# Designing a minibinder for a DUF2127 domain-containing protein

The target is a DUF2127 domain-containing protein from a Dehalococcoidia bacterium.

Target sequence: MSREALRILKAVFWAVFALDGLFSALFTYRWIRALLKLPGPEAYHLVVALFLIPPERVLRIGGTVQFLVGLINLARALGLARFPRPSARRPS

Starting binder sequence: MKEKVKKLVGMMLDHVDTKIEYEEQPSPELKALAEKQLAAVRAKALKLRPEYLEEVAEEGAANGHN

The predicted pose of the binder on its target:
């Protein structure tokens, strides 16, 4: 079993996650257009229609948050981020 | 139901294309068109959602459709 293969898979997952978030935040309607062009069952397209109900700003904020979460976790998967978790000053 | 969802998808694509065009070249005409399209899309989507759920329930035993 390769530890490096697992690390690479985690990094790829978080990179894709971050890119999806970035794209949805910067190109929201192009992102929705791409989703609509994907083949799928009727339920899939009805769910995509839900993205047009909230205000555009909500979608862009969500995409930005997704990008940041993905970027942070990508950095952790690659060992580049050494931010200690905020520890309570009095852990005991 | 396939034909109704297909029409909804077409309406959504038209609206999205109009919004993309508005972002590149804002105009009052495009804004008014986009608002009209959005209202039509929302109305259609809200009508089709319960009709779809009713068809799934009518089809019976299958429960994991996504």
């Amino acid at each position: 079993m390769s530890r490096e293969a697992l690390r690479i898979l985690k990094a790829v997952f978080w990179a894709v996650f971050a890119l999806d978030g970035l794209f949805s935040a910067l190109f929201t309607y192009r992102w929705i257009r791409a989703l609509l062009k994907l083949p799928g069952p009727e339920a899939y397209h009805l769910v995509v229609a839900l993205f047009l109900i909230p205000p555009e700003r909500v979608l862009r904020i969500g995409g930005t948050v997704q990008f940041l979460v993905g970027l942070i976790n990508l950095a952790r998967a690659l060992g580049l981020a050494r931010f200690p978790r905020p520890s309570a000053r009095r852990p005991s | 139901m396939k034909e109704k969802v297909k029409k909804l998808v077409g309406m959504m694509l038209d609206h999205v294309d109009t919004k993309i065009e508005y972002e590149e070249q804002p105009s009052p005409e495009l804004k008014a068109l986009a608002e009209k399209q959005l209202a039509a899309v929302r109305a259609k989507a809200l009508k089709l959602r319960p009709e779809y759920l009713e068809e799934v329930a009518e089809e019976g035993a299958a429960n994991g459709h996504n």

All structures here are computed rather than measured, so every effect on binding is a prediction too.

## Target Tyr29 and the leucine-rich surface

What does K19Q do in the binder's first helix? Predicted affinity is essentially unchanged, so the starting design remains the baseline. Binder Lys19 rests against target Tyr29, and glutamine keeps that contact and adds a hydrogen bond. Meanwhile, binder His15 loses touch with target Leu52.

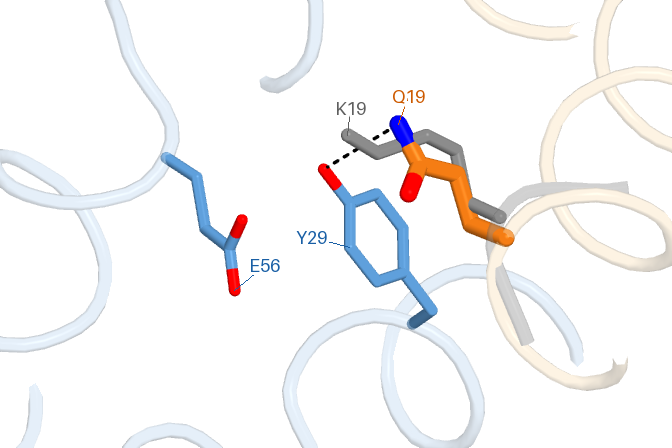
K19Q near target Tyr29 and Glu56, with the old side chain gray, the new one orange and target residues blue. Here and below, any dashes link polar atoms that lie close in one sampled model; a bond that most other predictions lack is treated as absent in the text.

How does R49I, in the second helix, fare? Predicted affinity increases greatly, and this design becomes the baseline. Binder Arg49 has no lasting contact with the target, whereas isoleucine packs against target Leu46 and Leu50. A branched hydrocarbon probably suits these leucines because it shields their greasy surfaces from water, while arginine's charged tip prefers to stay solvated.

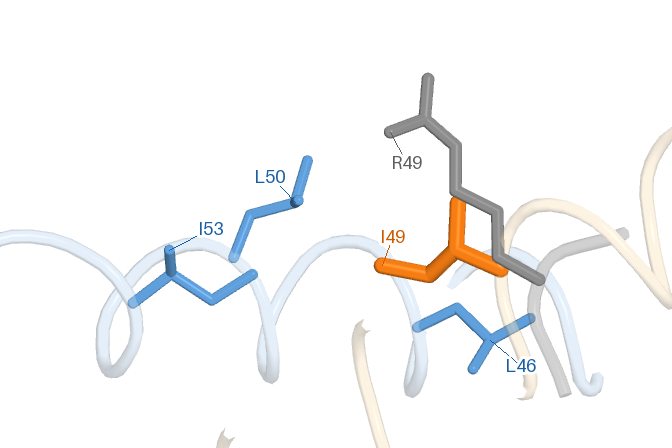
R49I with target Leu46, Leu50 and Ile53.

What happens when M12Y and L48F put a ring on each helix? The pair is predicted to be very harmful and is dropped. Binder Tyr12 keeps methionine's contacts with target Leu36, Ala49 and Leu52 and adds Ile32, while binder Phe48 settles onto target Leu46, which leucine only grazes. However, binder Arg42 and Leu46 lose their packing against target Ile53, and binder Ile49 leaves target Leu46. The added bulk may push the second helix out of place, though neither mutation is tested alone.

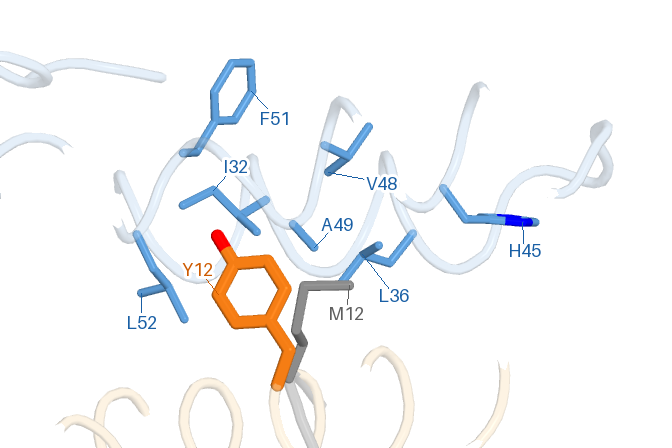
M12Y among target Ile32, Leu36, Ala49, Leu52 and their neighbors.

What if L8G removes a side chain from the first helix? The mutation is predicted to be harmless, and the baseline stays. Binder Leu8 only brushes target Leu46 and Ala49, so glycine has little contact to give up. A salt bridge from binder Glu23 to target Arg30 also disappears without evident cost.

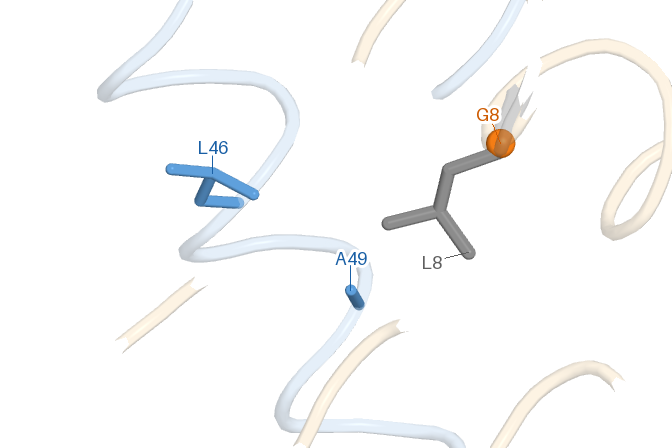
L8G beside target Leu46 and Ala49.

## The edges of the interface

How does the second helix take L38W? Predicted affinity holds steady, and the mutation is not kept. Binder Leu38 hardly reaches target Leu52. Tryptophan hydrogen-bonds to that residue's backbone and lies against target Pro54 and Pro55, and binder Ala45 now meets target Ile53. The contacts do not explain why these additions bring no benefit.

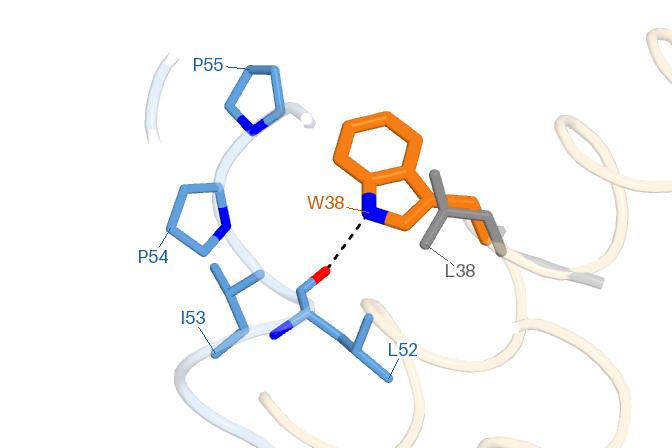
L38W with target Leu52, Ile53, Pro54 and Pro55.

What comes of Y52F, which removes a hydroxyl from the second helix? The result is a large predicted loss, so the baseline keeps its tyrosine. Binder Tyr52 packs against target Ala43 and Leu46, but the phenylalanine design cannot be placed on the target with confidence. A polar group may matter here, although tyrosine shows no hydrogen bond to the target that would account for the drop.

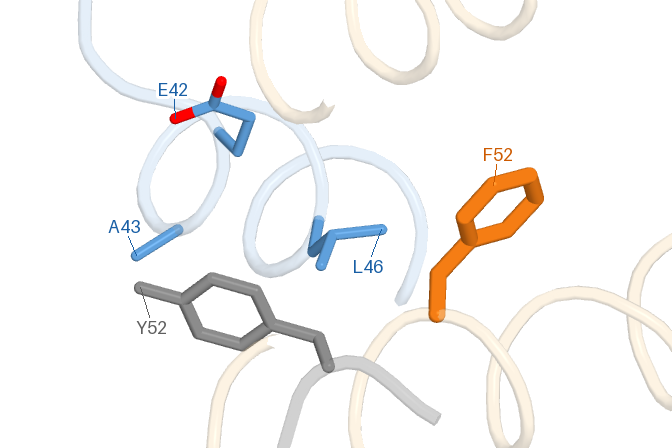
Y52F laid onto the baseline's pose, near target Glu42, Ala43 and Leu46.

What is the effect of V9Y in the first helix? This design is predicted to bind about as well as the baseline, which stays. Binder Val9 touches target His45. Tyrosine keeps that contact, packs against target Leu36 and hydrogen-bonds to its backbone. There seems to be room for a ring, but valine serves equally well.

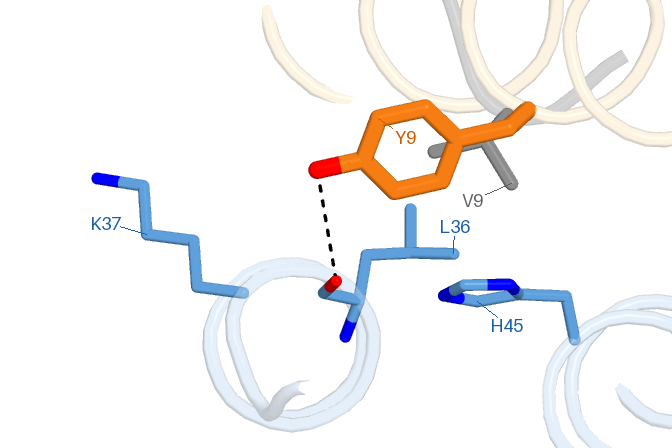
V9Y with target Leu36, Lys37 and His45.

How do K19M and Y52K perform together? They are predicted to improve binding, and both enter the baseline. Binder Met19 still packs against target Tyr29 but lacks the salt bridge that Lys19 makes to target Glu56 in the outgoing baseline. Binder Lys52 gives up tyrosine's contact with target Ala43, stays on Leu46 and forms a salt bridge with Glu42.

Nearby, binder Lys2 trades its packing on target Glu42 for a backbone hydrogen bond, and binder Glu55 comes close to that like-charged residue. Binder Glu23 loses its bridge to target Arg30. Methionine plausibly suits an aromatic neighbor, and lysine offers both a hydrocarbon stem and a complementary charge, but the credit cannot be divided between them.

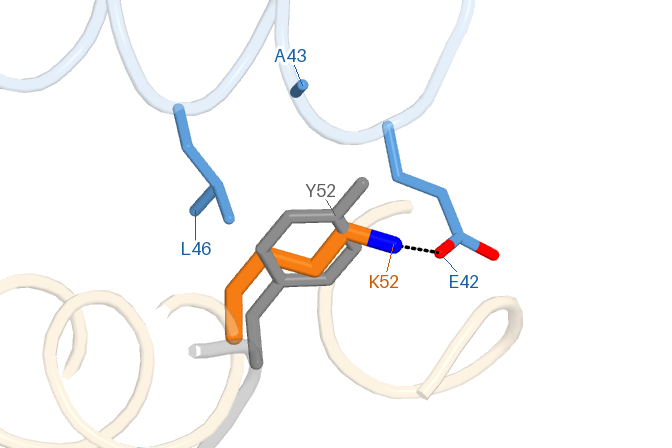
Y52K with target Glu42, Ala43 and Leu46.

## Along the binder's second helix

What follows from R42W? Predicted affinity decreases sharply, and the mutation is discarded. Binder Arg42 packs against target Ile53 and hydrogen-bonds to the backbone of Leu52, Ile53 and Pro54, where a target helix gives way to a loop. Tryptophan keeps the packing but bonds only to Leu52, and binder Val41 loses contact with that leucine. Helix ends expose backbone carbonyls, which a rigid ring with a single donor probably serves less well than arginine does.

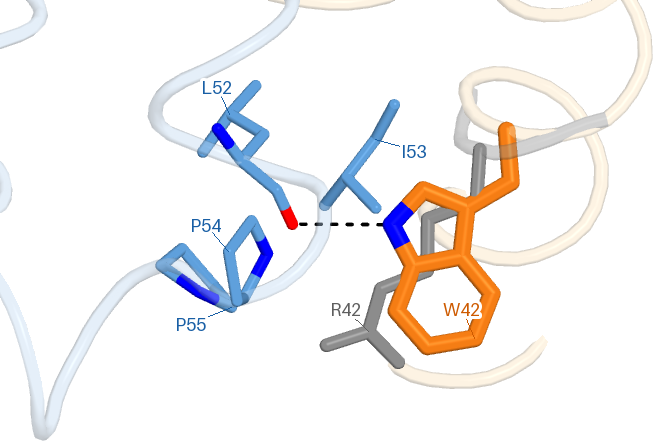
R42W beside target Leu52, Ile53, Pro54 and Pro55.

And if R42Q is paired with E55Q? Together they are predicted to be harmless, though not enough to replace the baseline. Binder Gln42 retains the packing on target Ile53 and the backbone hydrogen bonds to Leu52 and Ile53. Binder Gln55 has no stable contact, and glutamate's likely repulsion from target Glu42 is gone. Hydrogen bonding may matter more than charge at position 42, although one mutation could be offsetting the other.

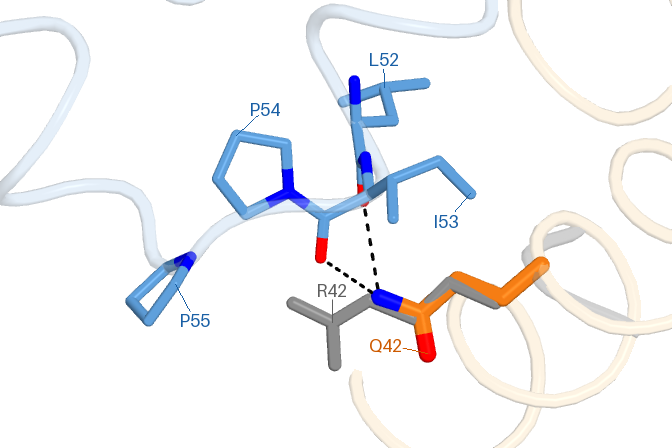
R42Q beside target Leu52, Ile53, Pro54 and Pro55.

How does L48Y compare with the baseline? There is no clear predicted gain or loss, so leucine stays. Both side chains merely skim target Leu46, though binder Ala45 gains contact with target Ile53. Since a ring is tolerated here, M12Y becomes the likelier cause of the earlier loss with L48F, but the ring and the baseline both differ.

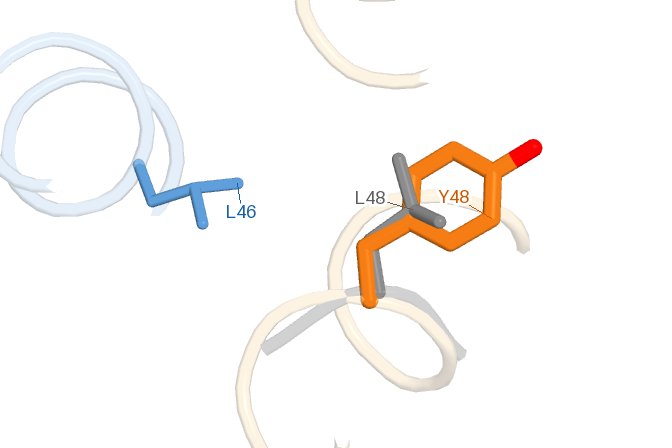
L48Y near target Leu46.

## The charged patches

What do the charge reversals E23R and R42E produce? They are predicted to impair binding severely, and neither is kept. Binder Glu23 bridges to target Arg60 while sitting near the like-charged Glu56. Arginine simply swaps these roles, pairing with Glu56 and facing Arg60. Binder Glu42 still touches target Ile53 but makes none of arginine's backbone hydrogen bonds, as expected for a carboxylate with no hydrogen to donate.

Binder Val41 and Leu46 also lose their contacts with target Leu52 and Ile53, respectively, while binder Val16 gains Leu52. The missing hydrogen bonds are a plausible cause and fit the other substitutions at position 42, but E23R may contribute.

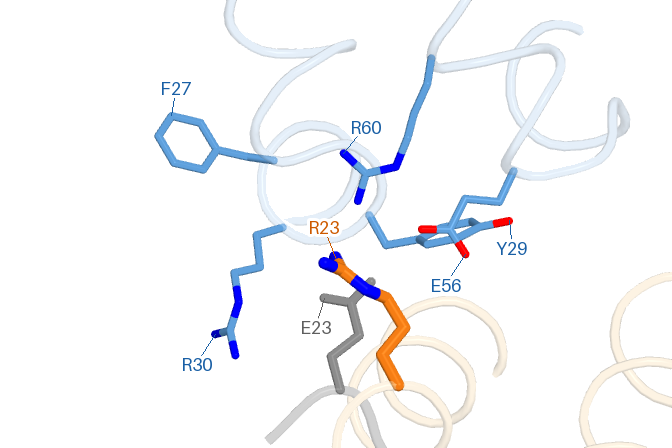
E23R among target Tyr29, Arg30, Glu56 and Arg60.

Where does E24W, in the first helix, leave the design? It is predicted to bind worse, so the baseline stands. Binder Glu24 forms a salt bridge with target Arg30, while tryptophan finds no consistent partner. Binder Glu23 picks up a bridge to Arg30, and binder Lys2 and Leu13 gain packing on target Glu42 and Arg33, respectively. These apparently do not make up for losing the acid at position 24.

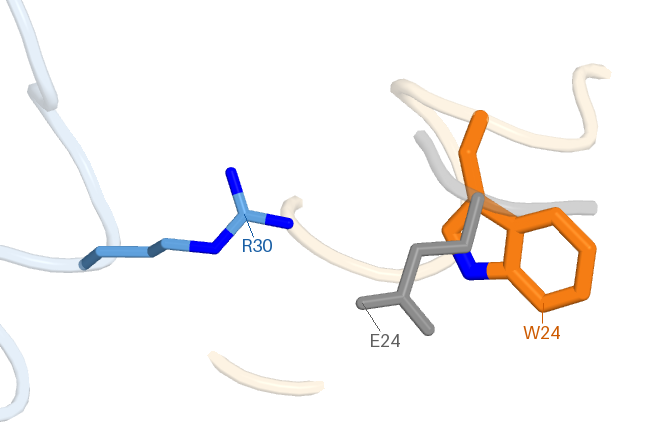
E24W near target Arg30.

What does K52W change? Predicted affinity stays about level, and the baseline keeps lysine. Tryptophan gives up the salt bridge to target Glu42 but packs against Ala43 as well as Leu46, and binder Glu55 no longer sits close to Glu42. The bridge therefore seems replaceable. Tyrosine, lysine and tryptophan all combine a nonpolar surface with a polar group, which may be what sets them apart from phenylalanine here.

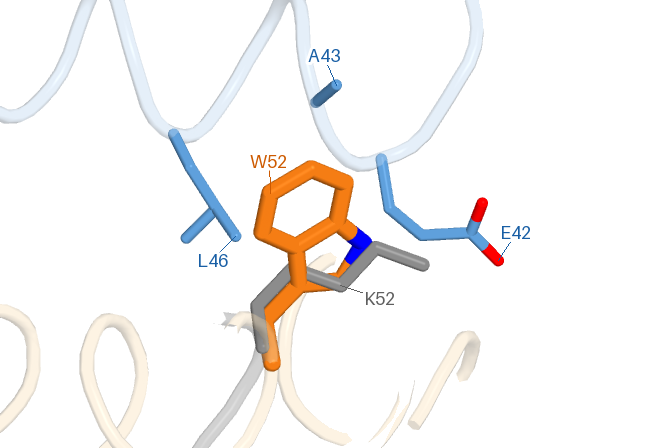
K52W with target Glu42, Ala43 and Leu46.

## Along the binder's first helix

How does the design respond to V5N and M19N? The pair brings a large predicted loss and is set aside. Binder Val5 packs against target Glu42 and Leu46. Asparagine stays on Glu42 but leaves Leu46 to touch and hydrogen-bond with His45. Binder Asn19, like methionine, contacts target Tyr29.

Other contacts shift too. Binder His15 and Val41 lose target Leu52, and binder Lys2 loses its hydrogen bond to target Glu42, while binder Met12, Leu13 and Val16 gain target His45, Arg33 and Leu52, respectively. Asparagine is short, polar and a poor helix former, so it may weaken both the packing and the helix. Either mutation could be responsible.

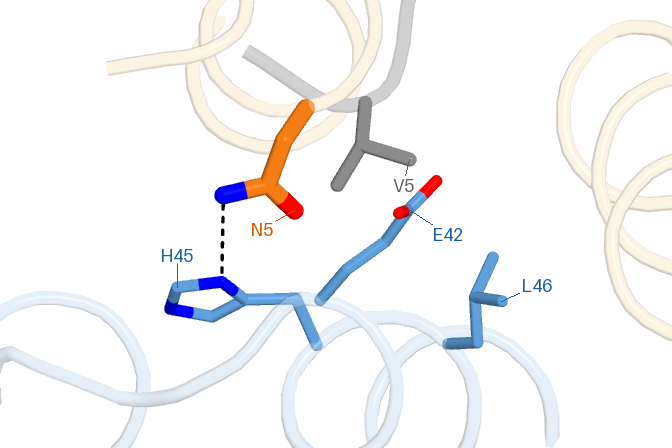
V5N with target Glu42, His45 and Leu46.

What difference does L8M make? It is predicted to be neutral, and the baseline is unchanged. Binder Met8 packs against target Leu46 and Ala49, which leucine only brushes. Binder Met12 gains target Val48, while binder Val41 loses target Leu52. With glycine, leucine and methionine all faring alike, position 8 appears to contribute little.

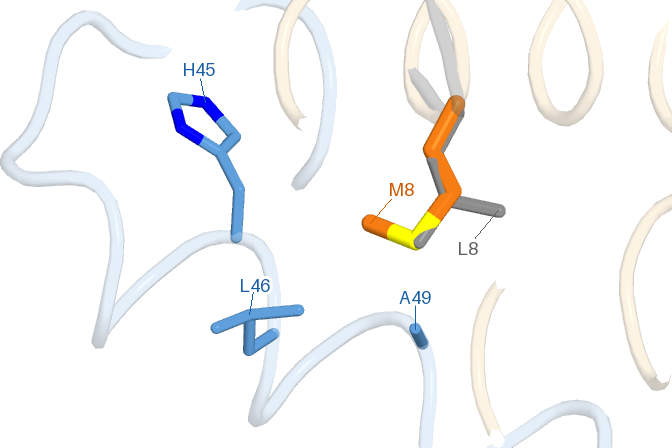
L8M with target His45, Leu46 and Ala49.

## The whole interface

The best design carries R49I, K19M and Y52K. It is predicted to bind far better than the starting design, and its interface is modeled with confidence.

Final binder sequence: MKEKVKKLVGMMLDHVDTMIEYEEQPSPELKALAEKQLAAVRAKALKLIPEKLEEVAEEGAANGHN

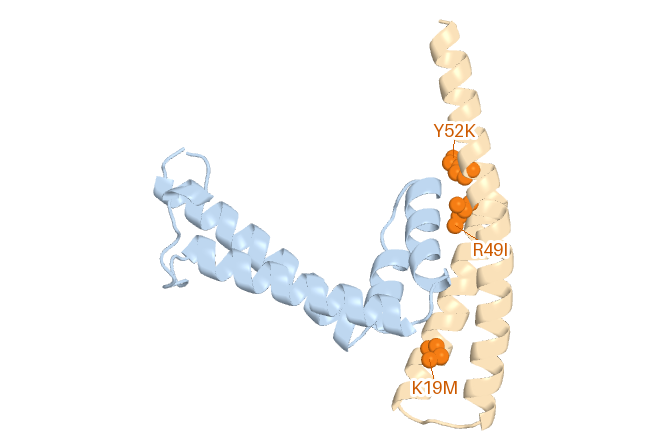
The final complex, with the target pale blue, the binder pale orange and the side chains that differ from the start shown as orange spheres.

The predictions favor a nonpolar center. Binder Ile49, against target Leu46 and Leu50, gives the clearest predicted gain. Binder Val5 also covers target Leu46, Met12 lies on target Leu36, Ala49 and Leu52, and Met19 meets target Tyr29. Binder Val16 and Ile20 pack around that tyrosine too, though neither is varied.

Around this center, the predictions favor specific polar partners. Position 42 does best with a flexible hydrogen-bond donor for the backbone of target Leu52 and Ile53, either arginine or, alongside E55Q, glutamine. Position 24 favors an acid facing target Arg30, and binder Asp17 and Glu23 supply further salt bridges to target Arg33 and Arg60. Position 52 accepts lysine, tryptophan or tyrosine, each of which covers target Leu46 and carries a polar group.

The predictions argue against tryptophan at binder positions 24 and 42 and phenylalanine at 52. They also disfavor the pairs M12Y with L48F, E23R with R42E, and V5N with M19N. Larger side chains at positions 9, 38 and 48 bring no predicted gain, nor does methionine at 8, so extra contact alone is a poor reason to keep a mutation.